# A nanobody against a winged helix-turn-helix regulator

The target was a winged helix-turn-helix transcriptional regulator from Alphaproteobacteria, possibly one domain of it.

Target sequence: MTPKGVKAAEIASRIVAAVPDEKEFALLRKSWTVPILALTATPQRFSGIRSDLTTITDRALSASLVRLEEREWIKRDINMSERQPFPTYCAANTGIQINHAIDLRA

Starting nanobody, numbered sequentially along the chain: DVQLVESGGGVVQPGGSLRLSCVASGYTSGLAYTGWYRQAPGKEREKVAHIYRSGSTYYADSAKGRFTISRDESKNTVYLQMNSLRPEDTAAYYCRALDSDNKAFYWGQGTLVTVSS

Computed backbone of the complex, before any changes:
Amino acid sequence: MTPKGVKAAEIASRIVAAVPDEKEFALLRKSWTVPILALTATPQRFSGIRSDLTTITDRALSASLVRLEEREWIKRDINMSERQPFPTYCAANTGIQINHAIDLRA
Amino acid sequence: DVQLVESGGGVVQPGGSLRLSCVASGYTSGLAYTGWYRQAPGKEREKVAHIYRSGSTYYADSAKGRFTISRDESKNTVYLQMNSLRPEDTAAYYCRALDSDNKAFYWGQGTLVTVSS
Repeated sequence: MTPKGVKAAEIASRIVAAVPDEKEFALLRKSWTVPILALTATPQRFSGIRSDLTTITDRALSASLVRLEEREWIKRDINMSERQPFPTYCAANTGIQINHAIDLRA
Repeated sequence: DVQLVESGGGVVQPGGSLRLSCVASGYTSGLAYTGWYRQAPGKEREKVAHIYRSGSTYYADSAKGRFTISRDESKNTVYLQMNSLRPEDTAAYYCRALDSDNKAFYWGQGTLVTVSS
């Protein structure tokens, strides 16, 4: 029995018990939320996330990150390690719990 | 659909090494994420390491310093080099990937690693 792929939206339904707030479940079900959280277990640049998700548009990624940041599921920090500082995004708060649930339940 | 096939598991003595392979096929643009997970008897599955398409890596605390994840794009293969193996590393090891194109996650069938004296 070979495992079939599981769409990101289906994973959101499977992990709803880990995120019991019903209005936050709507954010979890948006098409890019689960993929973005899976890719931000460690701090990532916008361009890194963009390149990893080859079909996401800049507009969709930007909008998704704004919504996730507003709910504090992702934290934006400024990395000072290079000549020009740059923002990074990393799962935070409930976003960390969702990231772990993606790893365990999907 | 993406298919993931693990290999390289086996029986090894404590302190030994194994190299696991995960060969991927069925994607068009790439895999956004490839990870190694393990599940020991009677325990919950846990992440061991992952590598993003961009090359960024992550290691669980239990793996740091002993395991290395790497990718050979010419072979569509992600490796987990496991050194200094301990009995507590005994588990079924699974490859998992996120397809960049269709936003779906896939699991392999697993490969068994047994570390015993």

All structures and effects on binding described here came from computational prediction, not laboratory measurement.

## The first half of CDR3

In round 1, the binder edit Leu98 to Phe was predicted to be unfavorable for binding. Leucine had packed on target Pro35, and the ring also reached target Leu53. However, binder residues 52, 56 and 100 each lost a hydrogen bond, suggesting that the extra bulk displaced nearby contacts.

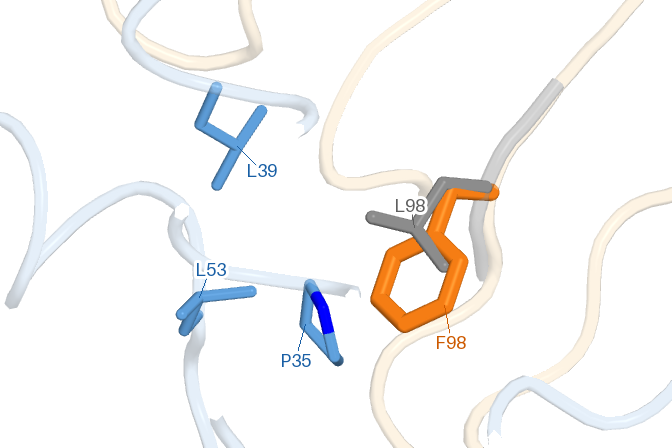
Leu98 to Phe near target Pro35, Leu39 and Leu53, with the old side chain gray, the new one orange and target residues blue. These views use one predicted model apiece and draw its polar contacts as dashes; the text goes by what most predictions agree on, which may be fewer bonds.

Round 2 changed Ser100 to Ala, and predicted affinity rose. Serine had hydrogen-bonded to the backbone of target Asp52 and leaned on Thr54; alanine instead met target Leu53, plausibly a good partner for a methyl group. This variant became the template, the best design so far and the base for further edits.

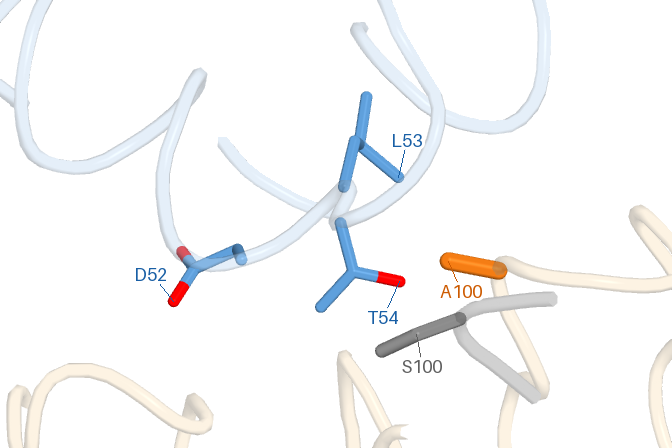
Ser100 to Ala beside target Asp52, Leu53 and Thr54.

## CDR2 and the far side of CDR3

Round 3 paired Ser56 to Asn with Tyr106 to Gln, which weakened modelled binding. Asparagine preserved the CDR2 hydrogen bond to target Gln44. Glutamine traded the ring's packing on target Gly5 for backbone hydrogen bonds to Pro3 and Gly5.

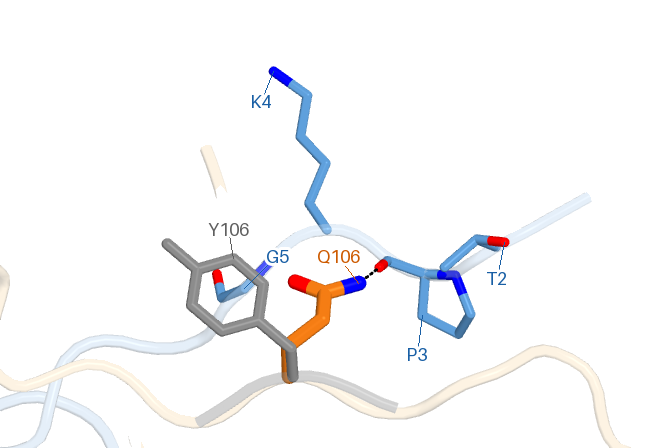
Tyr106 to Gln near target Pro3, Lys4 and Gly5.

Asn102 to Arg with Ala104 to Gly, in round 4, was computed to be strongly unfavorable. The backbone bond from Asn102 to target Lys7 vanished, and arginine lay against target Ser31 and Trp32. Glycine lost alanine's packing on Lys7. Either edit could have loosened CDR3 from the target's N-terminal segment.

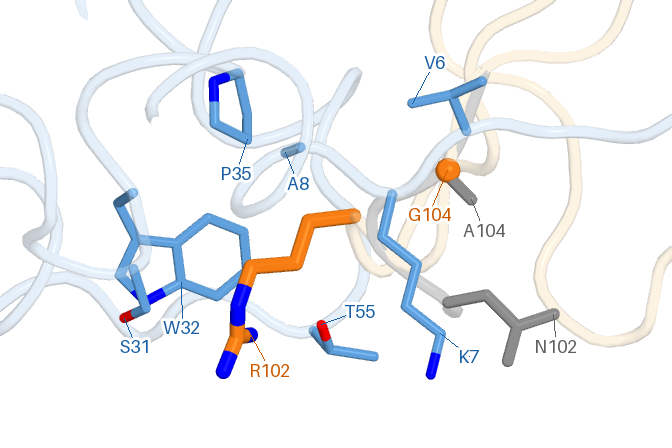
Asn102 to Arg and Ala104 to Gly near target Lys7, Ser31 and Trp32, with the old binder laid onto the new pose.

With Tyr52 to Phe and Ser54 to Leu in round 5, predicted affinity fell far below the template's, and no reliable complex emerged. Tyr52 had hydrogen-bonded to the target backbone from Ala38 to Ala41, which phenylalanine's side chain cannot do. Ser54 had bonded through its backbone to target Asp52, where a greasy leucine may fit poorly.

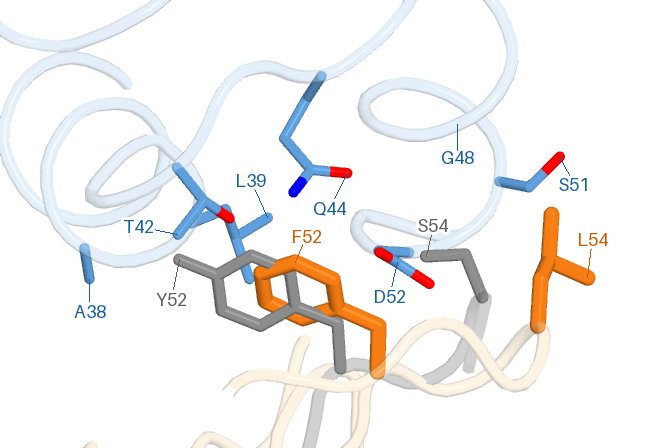
Tyr52 to Phe and Ser54 to Leu near target Ala38, Leu39 and Asp52.

In round 6, Ser56 to Gly and Tyr106 to Arg weakened expected binding. Glycine gave up the bond to target Gln44, and arginine only grazed target Gly5, so either loss might have been responsible.

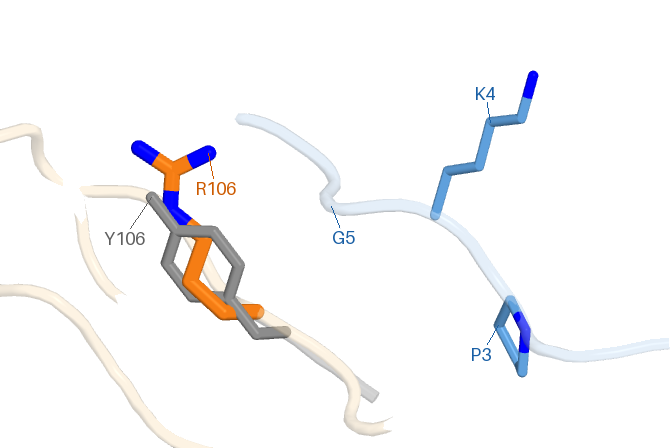
Tyr106 to Arg near target Pro3, Lys4 and Gly5.

Round 7 combined Ser56 to Thr with Ala104 to Pro, a highly unfavorable pair in the model. The binder could not be placed with confidence. Threonine retains a hydroxyl for target Gln44, whereas proline might distort the backbone beside target Lys7, but neither edit was tested alone.

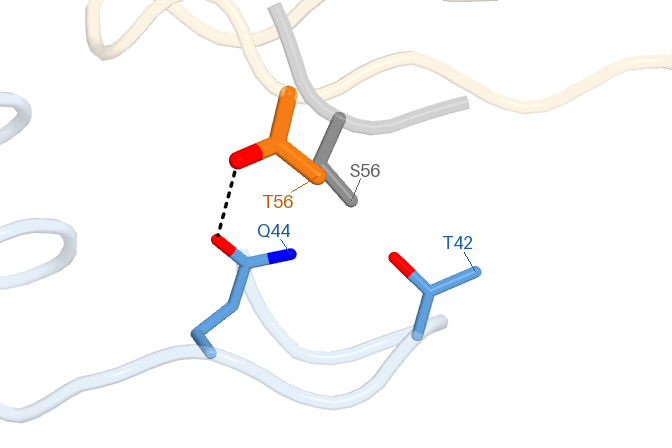
Ser56 to Thr beside target Thr42 and Gln44.

The round 8 variant, Asp101 to Asn, had about the template's predicted affinity. Both CDR3 residues merely brushed target Thr54 and Thr55, so the charge seemed to matter little. Binder Ala100 gained a backbone bond to Thr55, but the edit was not kept.

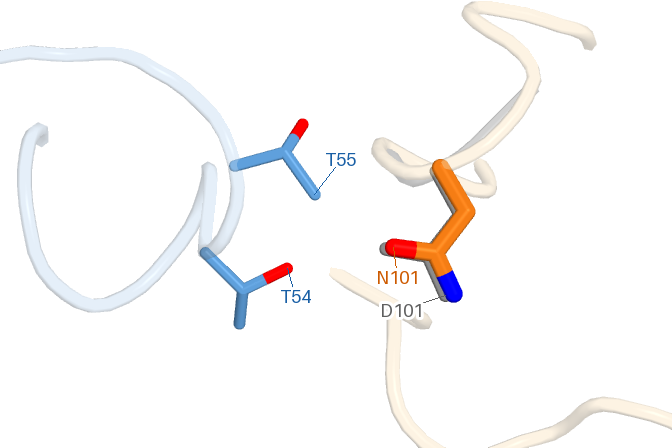
Asp101 to Asn near target Thr54 and Thr55.

Round 9 tested Tyr106 to Gln alone, and it weakened computed binding. Glutamine bonded to the backbone of target Pro3 and Gly5 while still packing on Gly5. A broad ring perhaps covers this glycine better than a flexible polar chain. This edit could by itself account for round 3.

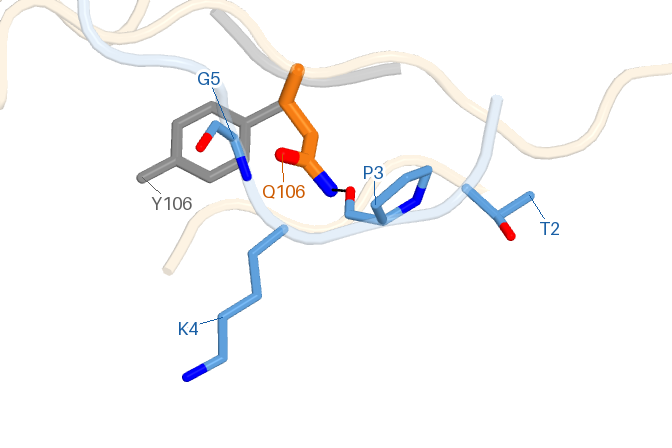
Tyr106 to Gln against target Pro3, Lys4 and Gly5.

## CDR2 over the target's Leu39

In round 10, Tyr52 to Thr with Tyr58 to Phe was predicted to be favorable, and became the template. Threonine kept the packing on target Leu39 but none of tyrosine's backbone bonds, which were evidently dispensable. Binder Tyr33 replaced Ala32 against Leu39, while position 58 remained only lightly in touch with target Thr42. The smaller residue at 52 may have let the surfaces settle together, though the edits were not separated.

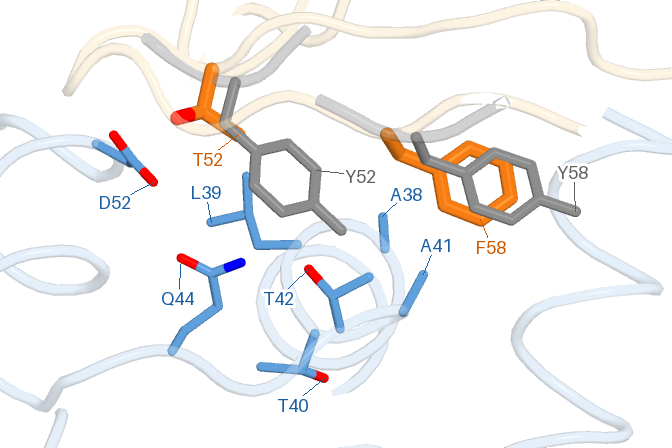
Tyr52 to Thr and Tyr58 to Phe near target Leu39, Ala41 and Thr42.

## CDR3 along the target's N-terminal segment

Ala104 to Glu, in round 11, gave a predicted affinity close to the template's and was not kept. Glutamate added a salt bridge with target Lys7 and packing on Gly5 and Val6, while binder Ala100 left target Leu53. The cost of stripping water from the charges may have offset their attraction.

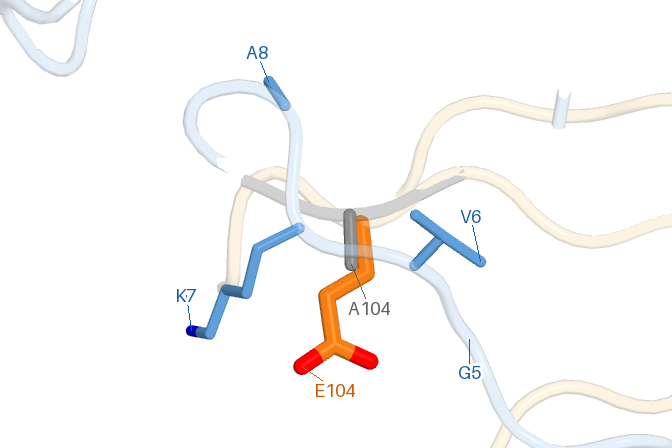
Ala104 to Glu beside target Gly5, Val6 and Lys7.

Round 12 brought Ser56 to Ile and Phe105 to Leu, weakening modelled binding. Isoleucine touched target Gln44 without a hydrogen bond. Phenylalanine had sat among target Ile11, Val34, Ala38 and Ile102; leucine kept the backbone bond to Val6 but packed only on Ile11, probably underfilling this hydrophobic pocket.

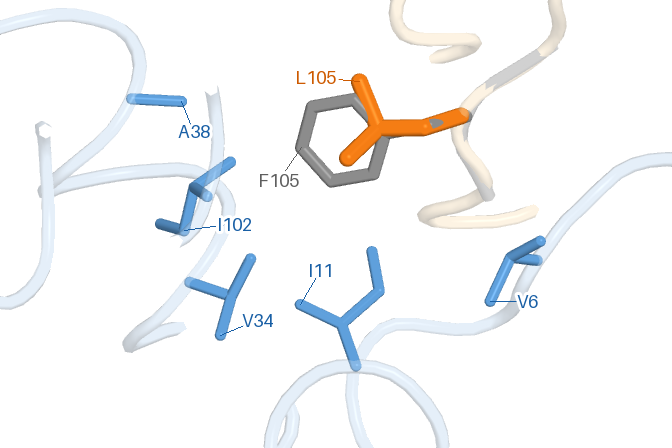
Phe105 to Leu among target Val6, Ile11, Val34, Ala38 and Ile102.

Ser54 to Ala with Phe105 to Lys, in round 13, was predicted to be very unfavorable and yielded no dependable pose. Alanine lacked the hydroxyl that had bonded to target Asp52, and lysine offered a charge to the hydrophobic pocket. Either could have undone the complex.

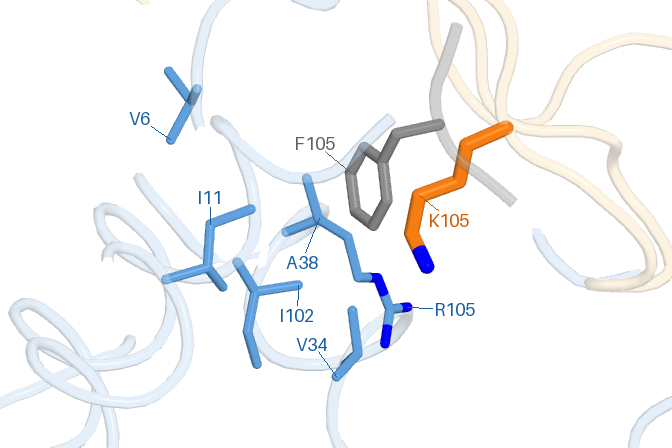
Phe105 to Lys near target Ile11, Val34, Ala38 and Ile102.

In round 14, Asp101 to Ala and Lys103 to Pro gave roughly the template's computed affinity, and neither was kept. Alanine formed a backbone bond to target Thr55. Proline preserved the backbone bond to target Ala8 and the packing on Trp32, exchanging Ser31 for Pro35.

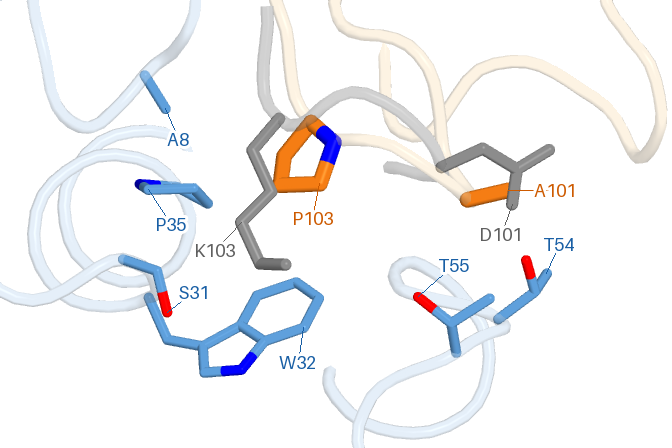
Asp101 to Ala and Lys103 to Pro near target Ala8, Trp32, Pro35 and Thr55.

Lys103 to Ser, in round 15, left predicted binding essentially as it was, so the template stood. Packing on target Ser31 and Trp32 disappeared, but the bond to Ala8 survived. This position apparently worked mainly through its backbone.

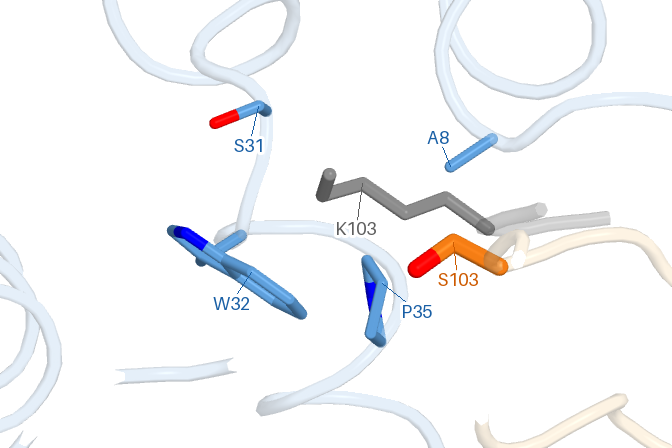
Lys103 to Ser near target Ala8, Ser31 and Trp32.

Round 16 joined Leu98 to Phe with Tyr106 to Val, a combination modelled as strongly unfavorable. No trustworthy pose remained to show what became of the contacts with target Pro35 and Gly5. Both positions had already responded poorly to single edits.

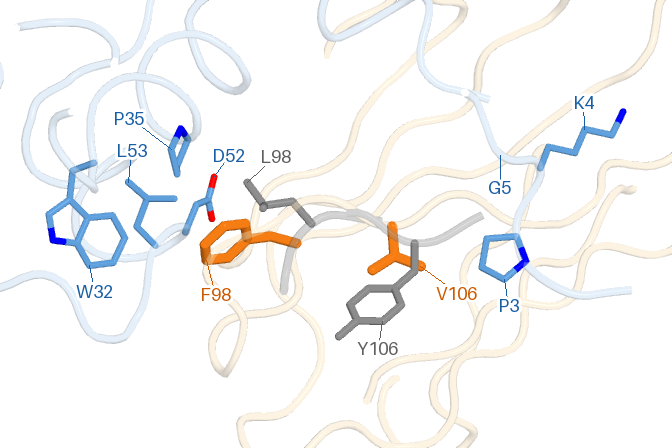
Leu98 to Phe and Tyr106 to Val near target Gly5, Pro35 and Leu53.

## Around the target's Ala38 and Asp52

With Ser54 to Arg and Leu98 to Ile in round 17, expected affinity was lower than the template's. Arginine formed a salt bridge with target Asp52 and hydrogen bonds to Gln44 and Gly48. However, isoleucine left target Pro35, and binder Phe105 lost touch with target Ala38 and Ile102. The polar gains apparently did not repay the lost packing.

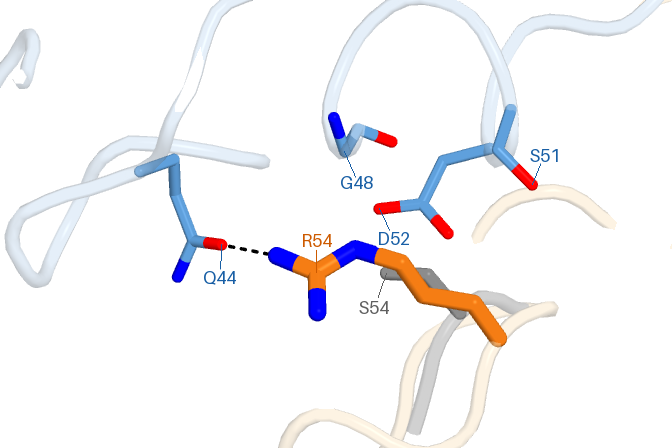
Ser54 to Arg near target Gln44, Gly48 and Asp52.

In round 18, Tyr33 to Leu and Asp101 to Asn strengthened predicted binding, and both entered the template. In CDR1, leucine packed on target Ala38 as well as Leu39, which tyrosine had already reached. Asparagine still only skimmed target Thr54 and Thr55. Since that edit had been neutral on an earlier template, leucine's fit against the nonpolar helix face was the likelier cause.

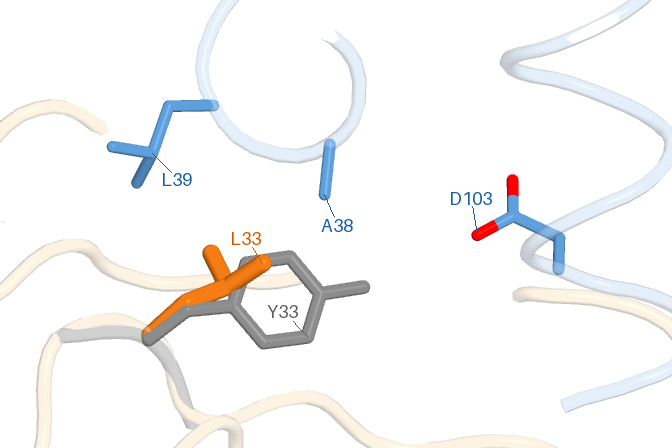
Tyr33 to Leu near target Ala38, Leu39 and Asp103.

Round 19 tried Gly30 to Arg with Ala100 to Gln, with little predicted effect, and neither was kept. Glycine had grazed target Asp52 and Thr54; arginine found no stable partner. Glutamine retained packing on target Leu53 and hydrogen-bonded to Asp52, Thr54 and Thr55. Losses elsewhere, including binder Asn102's bond to target Lys7, may have cancelled the gain.

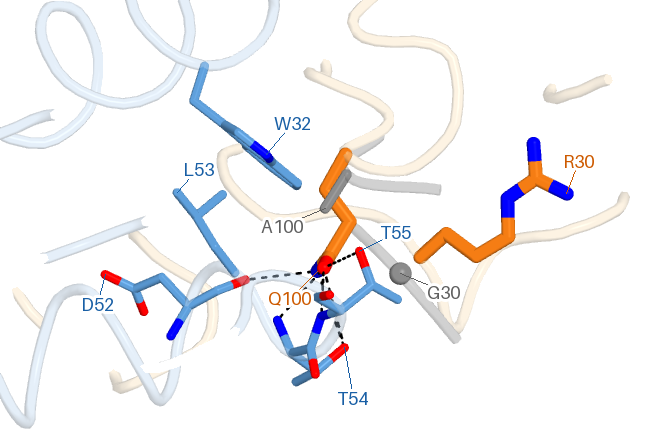
Gly30 to Arg and Ala100 to Gln near target Asp52, Leu53, Thr54 and Thr55.

## The assembled interface

The best design was that of round 18, carrying Tyr33 to Leu, Tyr52 to Thr, Tyr58 to Phe, Ser100 to Ala and Asp101 to Asn. Its interface was modelled with confidence, and its predicted binding was far stronger than the starting design's.

Final sequence: DVQLVESGGGVVQPGGSLRLSCVASGYTSGLALTGWYRQAPGKEREKVAHITRSGSTFYADSAKGRFTISRDESKNTVYLQMNSLRPEDTAAYYCRALDANNKAFYWGQGTLVTVSS

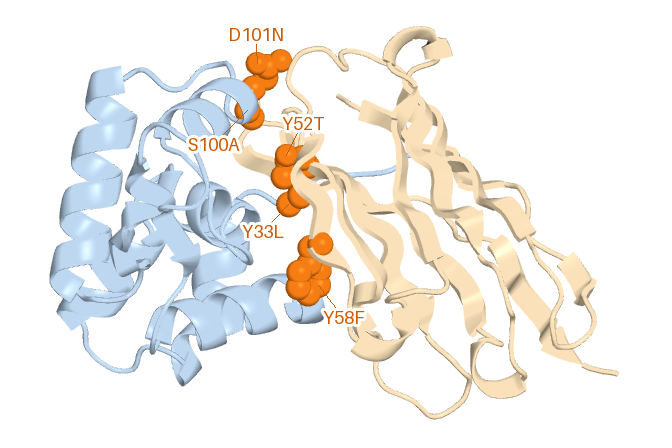
The final complex, with the target pale blue, the binder pale orange and side chains that differ from the start as orange spheres.

The predictions favored close nonpolar packing: binder Phe105 in the pocket of target Ile11, Val34, Ala38 and Ile102, Leu98 on target Pro35, and the Tyr106 ring over target Gly5. Compact side chains suited binder positions 33 and 52 against target Leu39, and alanine sufficed at 100 against target Leu53.

Around this core, the favored design kept CDR3 backbone bonds to target Val6, Lys7 and Ala8, and serines at 54 and 56 for target Asp52 and Gln44, although neither serine was edited alone. Binder Tyr37, Lys47 and Arg96 held target Asp103 but went untested. Binder positions 101 and 103 were tolerant.

The predictions argued against extra bulk at binder position 98 and losing the ring at 106. Paired edits also cautioned against a smaller or charged residue at 105, and glycine or proline at 104. Added hydrogen bonds and salt bridges did not by themselves promise better predicted binding, especially when existing packing was lost.